User: Arginine, with its long, positively charged side chain, is the residue that stands out at this site. The target is an ArsR family transcriptional regulator from Micrococcales, and the design is a 64-residue minibinder.

Target sequence: MTDDVPAGLVMSDVKAELFKAMGHPARIQLLEMLADGPVAVSTLRQNTGLEPSNLSQHLGVLRRQRLIVPARRDGRLFYELACPGVSALLGDARSLLGTLLRTASLPLPLSAADREDAIR

Starting binder: SRREELAYDFEILLELARNGDPSDRPRTLRLLEEVLAELADVAGPEDEELIRRFRARYDAARAA

How much can be said about their interaction?

Advisor: Every structure and binding outcome here is computed, and none is measured. The starting binder, our first working design, has no reliable placement on the target, so its residues cannot be assigned contacts.

User: What happens with Y8D and I12M, both in the binder's first helix?

Advisor: That design is predicted to bind worse, and its placement is still uncertain. Trading an aromatic ring for a small acid may remove useful surface, but the methionine could also be responsible.

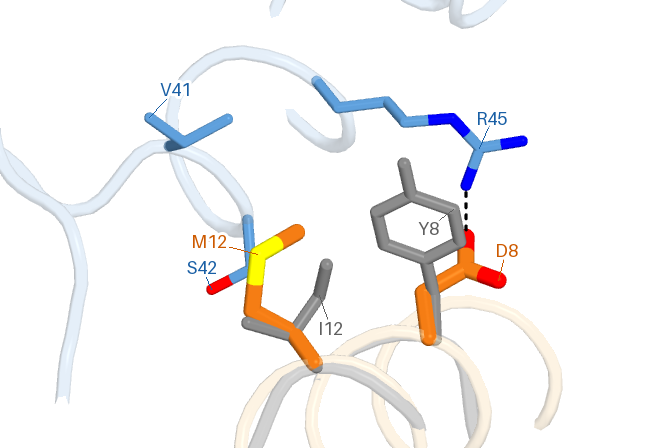
Y8D and I12M near target V41, S42 and R45, with the old binder laid onto the new pose; old side chains are gray, new ones orange and target residues blue. These views use one predicted model apiece and draw its polar contacts as dashes; only those that persist from model to model count as bonds in the text.

User: And E15T, farther along that helix?

Advisor: It is predicted to be neutral. Replacing the long acid with a short, branched alcohol yields no dependable pose, and the mutation is dropped.

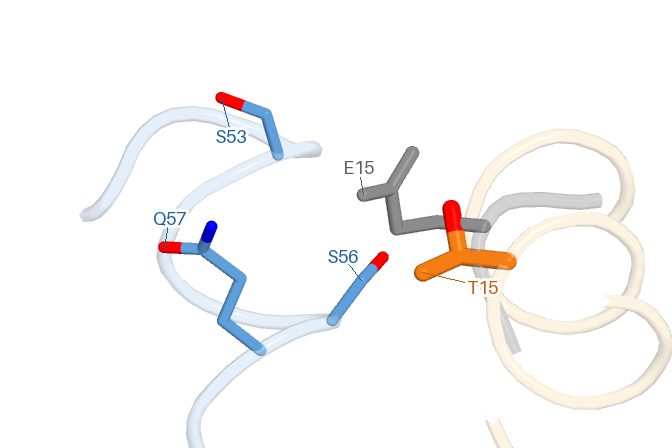
E15T beside target S53, S56 and Q57.

User: I12S replaces a hydrophobic side chain with a small polar one. What follows?

Advisor: The design is predicted to bind about as well as the start. Neither docks convincingly, so this says little about what position 12 needs in a formed interface.

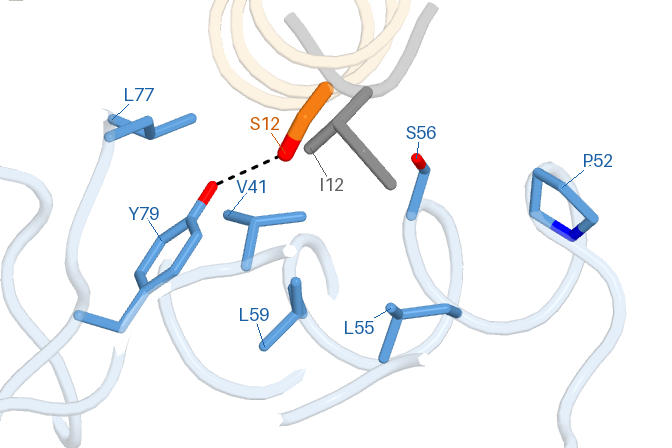
I12S among target V41, P52, L55, S56, L59, L77 and Y79.

User: What about serine next door, L13S?

Advisor: This mutation is predicted to be harmful. Serine favors helices less than leucine and buries less surface; either might matter, though there are no trustworthy contacts to check.

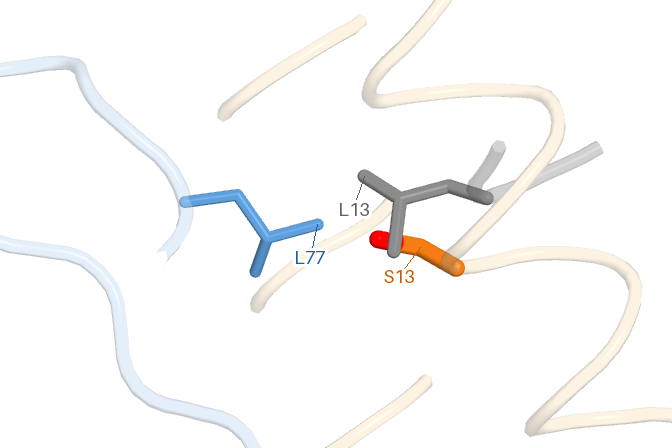
L13S next to target L77.

User: Y8F removes only the tyrosine's hydroxyl. How does it fare?

Advisor: It is predicted to be harmless, with no gain and no settled pose. The hydroxyl seems dispensable in this background.

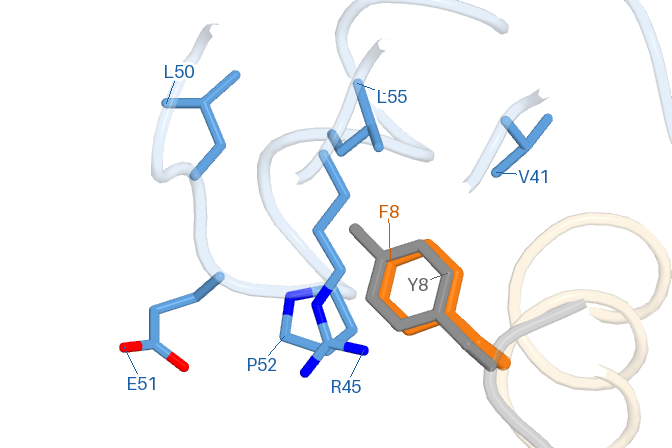
Y8F with target V41, R45, L50, E51, P52 and L55.

User: Suppose Y8F comes with R27E, a charge reversal in the second helix.

Advisor: Together they are predicted to be neutral, and the placement stays unresolved. Since Y8F alone behaves similarly, the reversal appears to add little.

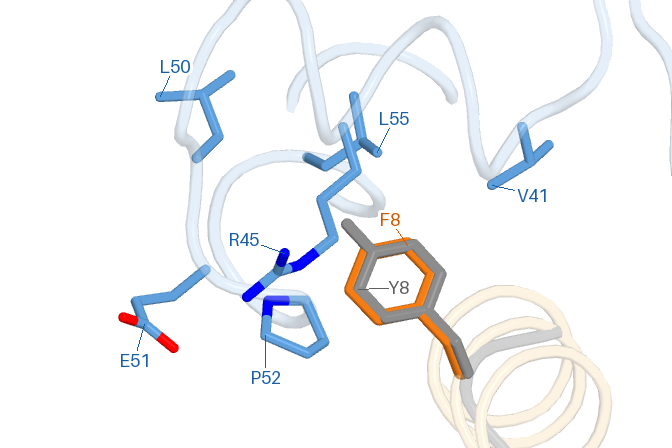
Y8F from the paired design, near target V41, R45, P52 and L55.

User: What if D9Y and R27W put an aromatic ring on each of those helices?

Advisor: The pair is predicted to be deleterious. Two charges give way to bulky rings, but without a credible pose, contacts cannot explain the loss or assign it to either.

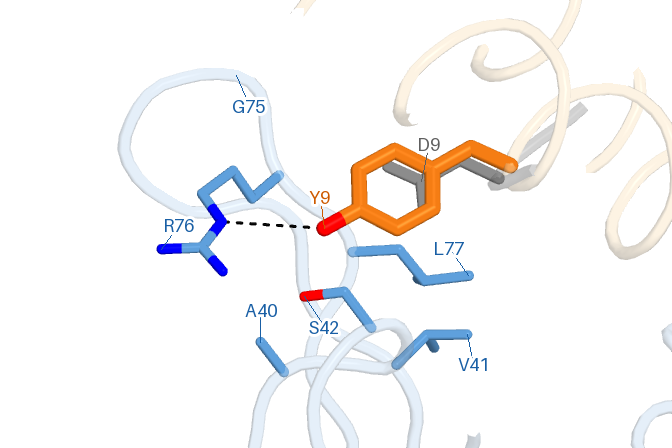
D9Y near target V41, S42, R76 and L77.

User: And D21Y, in the loop between those helices?

Advisor: Predicted binding is about the same, again with no clear docking. The starting sequence remains the working design.

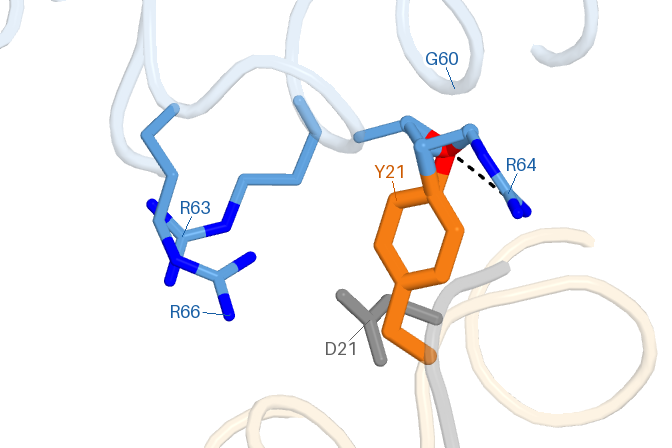
D21Y with target G60, R63, R64 and R66.

User: How about Y8K with E34N, in the first and second helices?

Advisor: This design is predicted to bind worse and has no firm placement. It loses a ring and shifts the binder's charge in the positive direction, either of which might suit an arginine-rich site poorly.

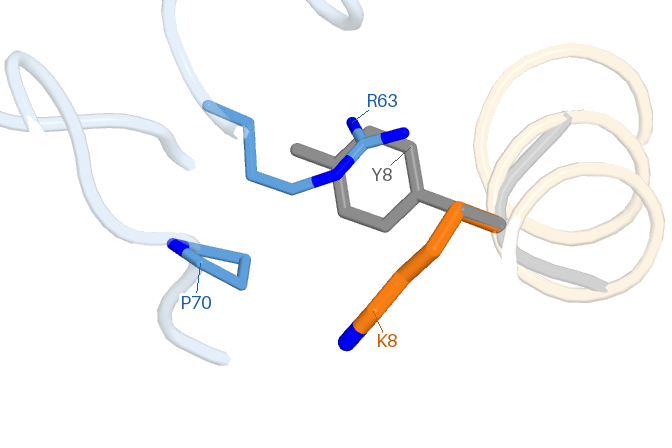
Y8K with target R63 and P70, the old binder laid onto the new pose.

User: E38D shortens an acid in the second helix by one carbon. What does that do?

Advisor: It is predicted to be beneficial, and becomes part of the working design. The binder now takes a definite pose, in which D38 forms a salt bridge with target R72. The charge is unchanged, so the likely explanation is geometry: the shorter, less flexible side chain may hold its carboxylate where the arginine can use it.

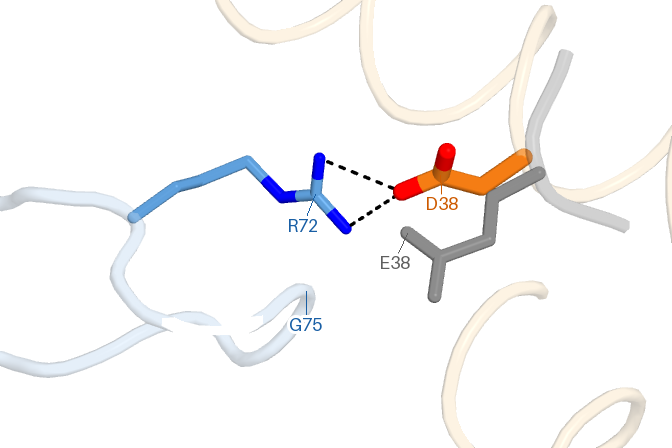
E38D beside target R72 and G75.

User: From there, what does Y8L do?

Advisor: In the working design, binder Y8 rests against target V41, R45, P52 and L55. With leucine, the design is predicted to bind worse, and the pose becomes uncertain. Leucine is hydrophobic too, but probably cannot span that patch as a broad, flat ring does.

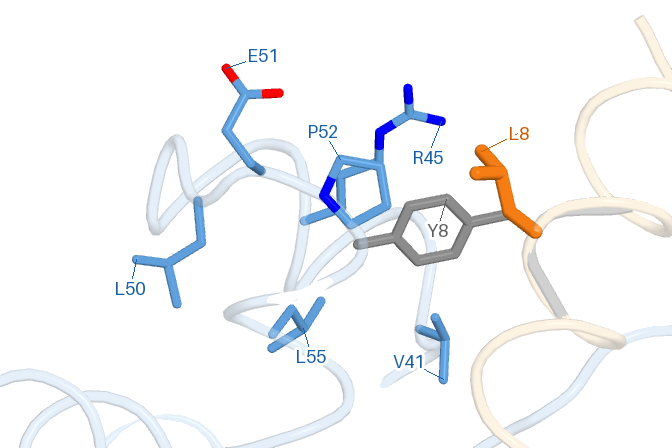
Y8L near target V41, R45, P52 and L55, the variant laid onto the earlier design's pose.

User: What about L29F with D38E, both in the second helix?

Advisor: Binder L29 has no consistent contact with the target, while D38 pairs with target R72. The combination is predicted to be harmful, and the defined pose disappears. That fits a preference for aspartate at 38, since the starting glutamate also gives no clear pose, although phenylalanine may contribute.

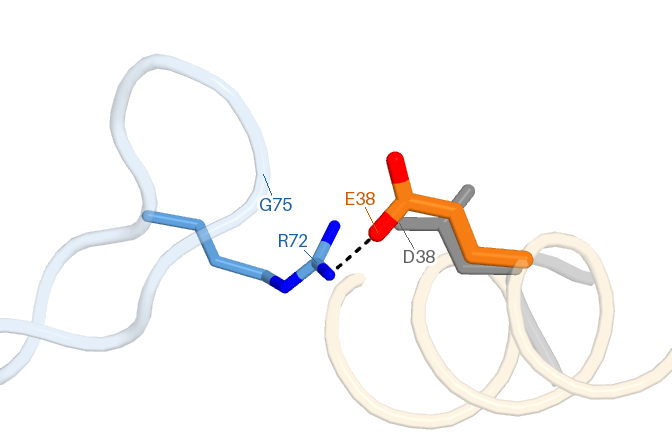
D38E beside target R72 and G75.

User: And D24W, near the beginning of that helix?

Advisor: Binder D24 makes a salt bridge with target R63. The tryptophan design is predicted to bind far worse and cannot be placed reliably. It probably suffers from losing the charge pair, from crowding a polar spot with a large ring, or both.

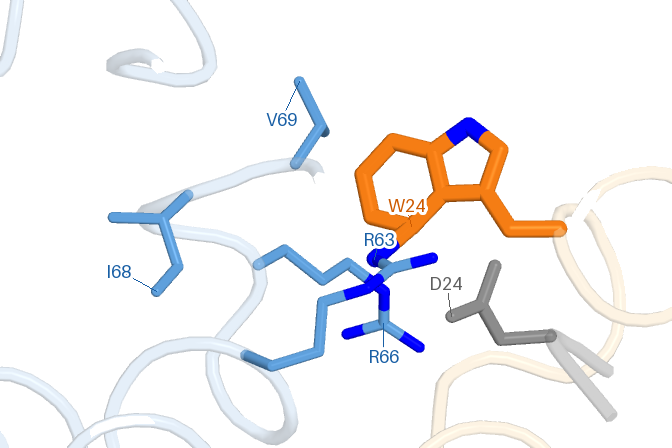
D24W with target R63, R66, I68 and V69.

User: What comes of E15N in the first helix plus T28D in the second?

Advisor: Binder E15 lies against target S56, and T28 has no lasting target contact. This design is predicted to bind far better, so both mutations join E38D in the working design. N15 still touches target S56 and now hydrogen-bonds to it, while D28 adds a salt bridge to target R63.

The surroundings adjust too. Binder Y8 gains contact with target E51, and binder L16 meets target S56 and forms a backbone hydrogen bond to target R63. Binder D9 loses its hydrogen bond to the backbone of target L77, binder I12 leaves that leucine, and binder N19 loses its backbone hydrogen bond to target R64.

A neutral amide plausibly suits the serine, and a second acid may help hold R63. Neither mutation is made alone, so the credit cannot be divided.

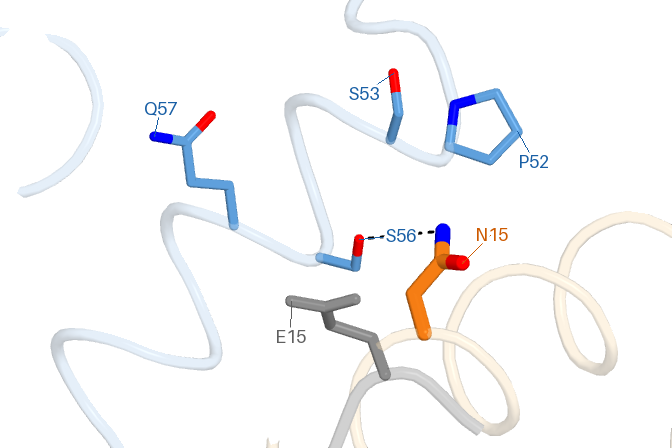
E15N with target P52, S53, S56 and Q57.

User: How does this working design respond to Y8V?

Advisor: Binder Y8 now touches target V41, R45, E51, P52 and L55, and hydrogen-bonds to the backbone of target L50. Valine is predicted to be strongly deleterious. It reaches only R45 and P52. Binder E5 also loses its hydrogen bond to target S42, and binder E11 and L16 lose contact with target P52 and S56, respectively, though binder D9 regains its bond to target L77. The small side chain seems to leave the patch underfilled, letting the helix shift.

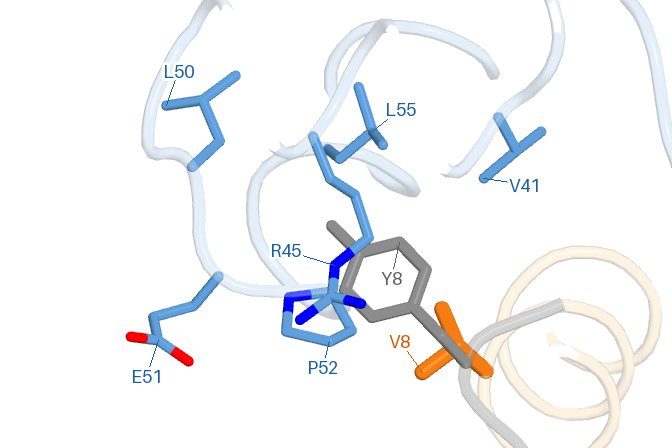
Y8V among target V41, R45, L50, E51, P52 and L55.

User: What about E5R and N15E, both in the first helix?

Advisor: Binder E5 touches and hydrogen-bonds to target S42 and forms a salt bridge with target R76; binder N15 touches and hydrogen-bonds to target S56. With both replaced, the design is predicted to bind much worse, and no dependable pose remains. Arginine may repel R76, and glutamate may forfeit the serine bond, but their effects are not separated.

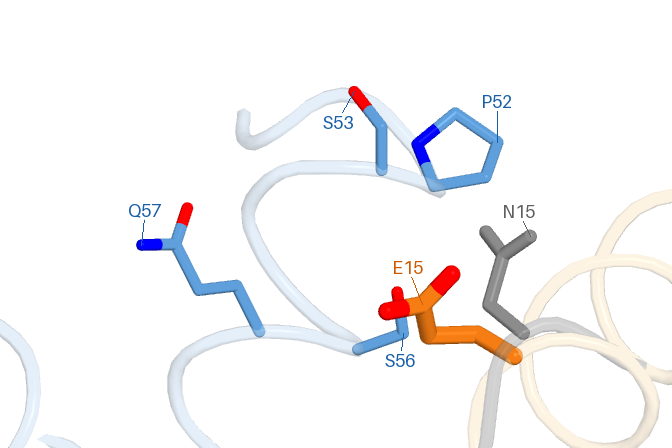
N15E near target P52, S53, S56 and Q57, the variant laid onto the earlier design's pose.

User: And Y8M together with V35I in the second helix?

Advisor: Binder Y8 covers the patch around target P52 and bonds to the target's L50 backbone, while binder V35 leans on target R72. The pair is predicted to be harmful. I35 keeps the R72 contact, but M8 touches only target R45 and P52.

Along the first helix, D9 regains its bond to target L77, I12 trades target L55 for V41, L16 trades its packing against target R63 for Y79, and E11 leaves target P52. The missing ring is the likelier cause, given the leucine and valine designs, though V35I cannot be excluded.

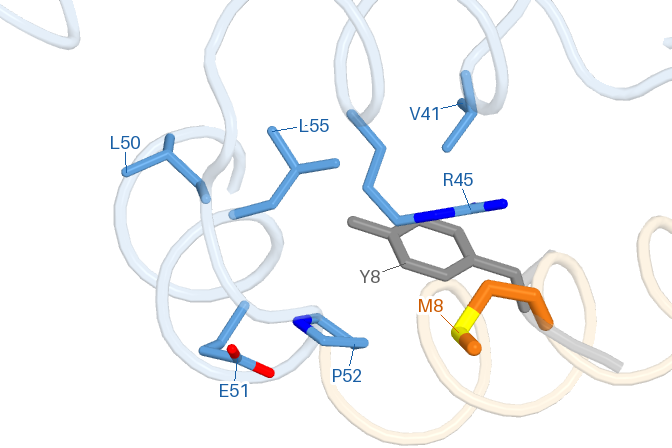
Y8M among target V41, R45, L50, E51, P52 and L55.

User: Which design comes out best overall?

Advisor: The one carrying E15N, T28D and E38D. It is predicted to bind far better than the start, with a confidently modelled interface.

Its sequence: SRREELAYDFEILLNLARNGDPSDRPRDLRLLEEVLADLADVAGPEDEELIRRFRARYDAARAA

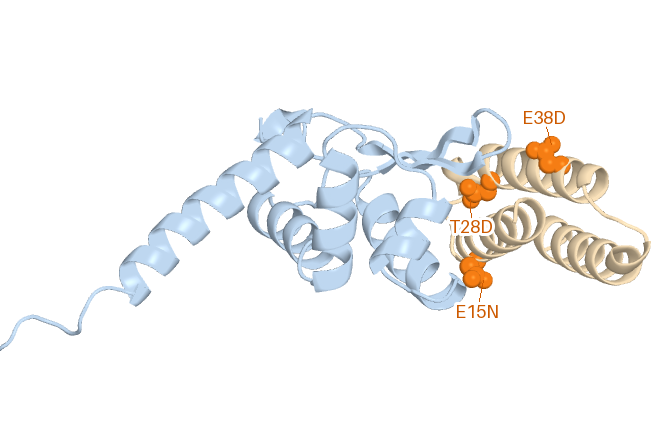
The whole final complex, with the target pale blue, the binder pale orange and side chains that differ from the start as orange spheres.

User: So what does this target want from a binder?

Advisor: The predictions favor acids facing its arginines. Binder D24 and D28 pair with target R63, binder D21 and D24 with target R66, binder E34 and D38 with target R72, and binder E5 with target R76. Length appears to matter as well as charge, with aspartate preferred at 38.

On the first helix, they favor an aromatic ring at 8 to cover target V41, R45, P52 and L55. Tyrosine also bonds to the target's backbone, though phenylalanine is compared only before a pose emerges. Hydrophobic residues at binder 12, 13 and 16 cover target L55, L77 and L59, respectively, and those at 31 and 35 lie along target R72. Asparagine at 15 offers target S56 a hydrogen bond, with its predicted benefit seen only alongside D28.

They argue against nonaromatic residues at 8, serine at 13 and tryptophan at 24. Less certainly, because the evidence comes from paired mutations, they also discourage adding positive charge near the target's arginines.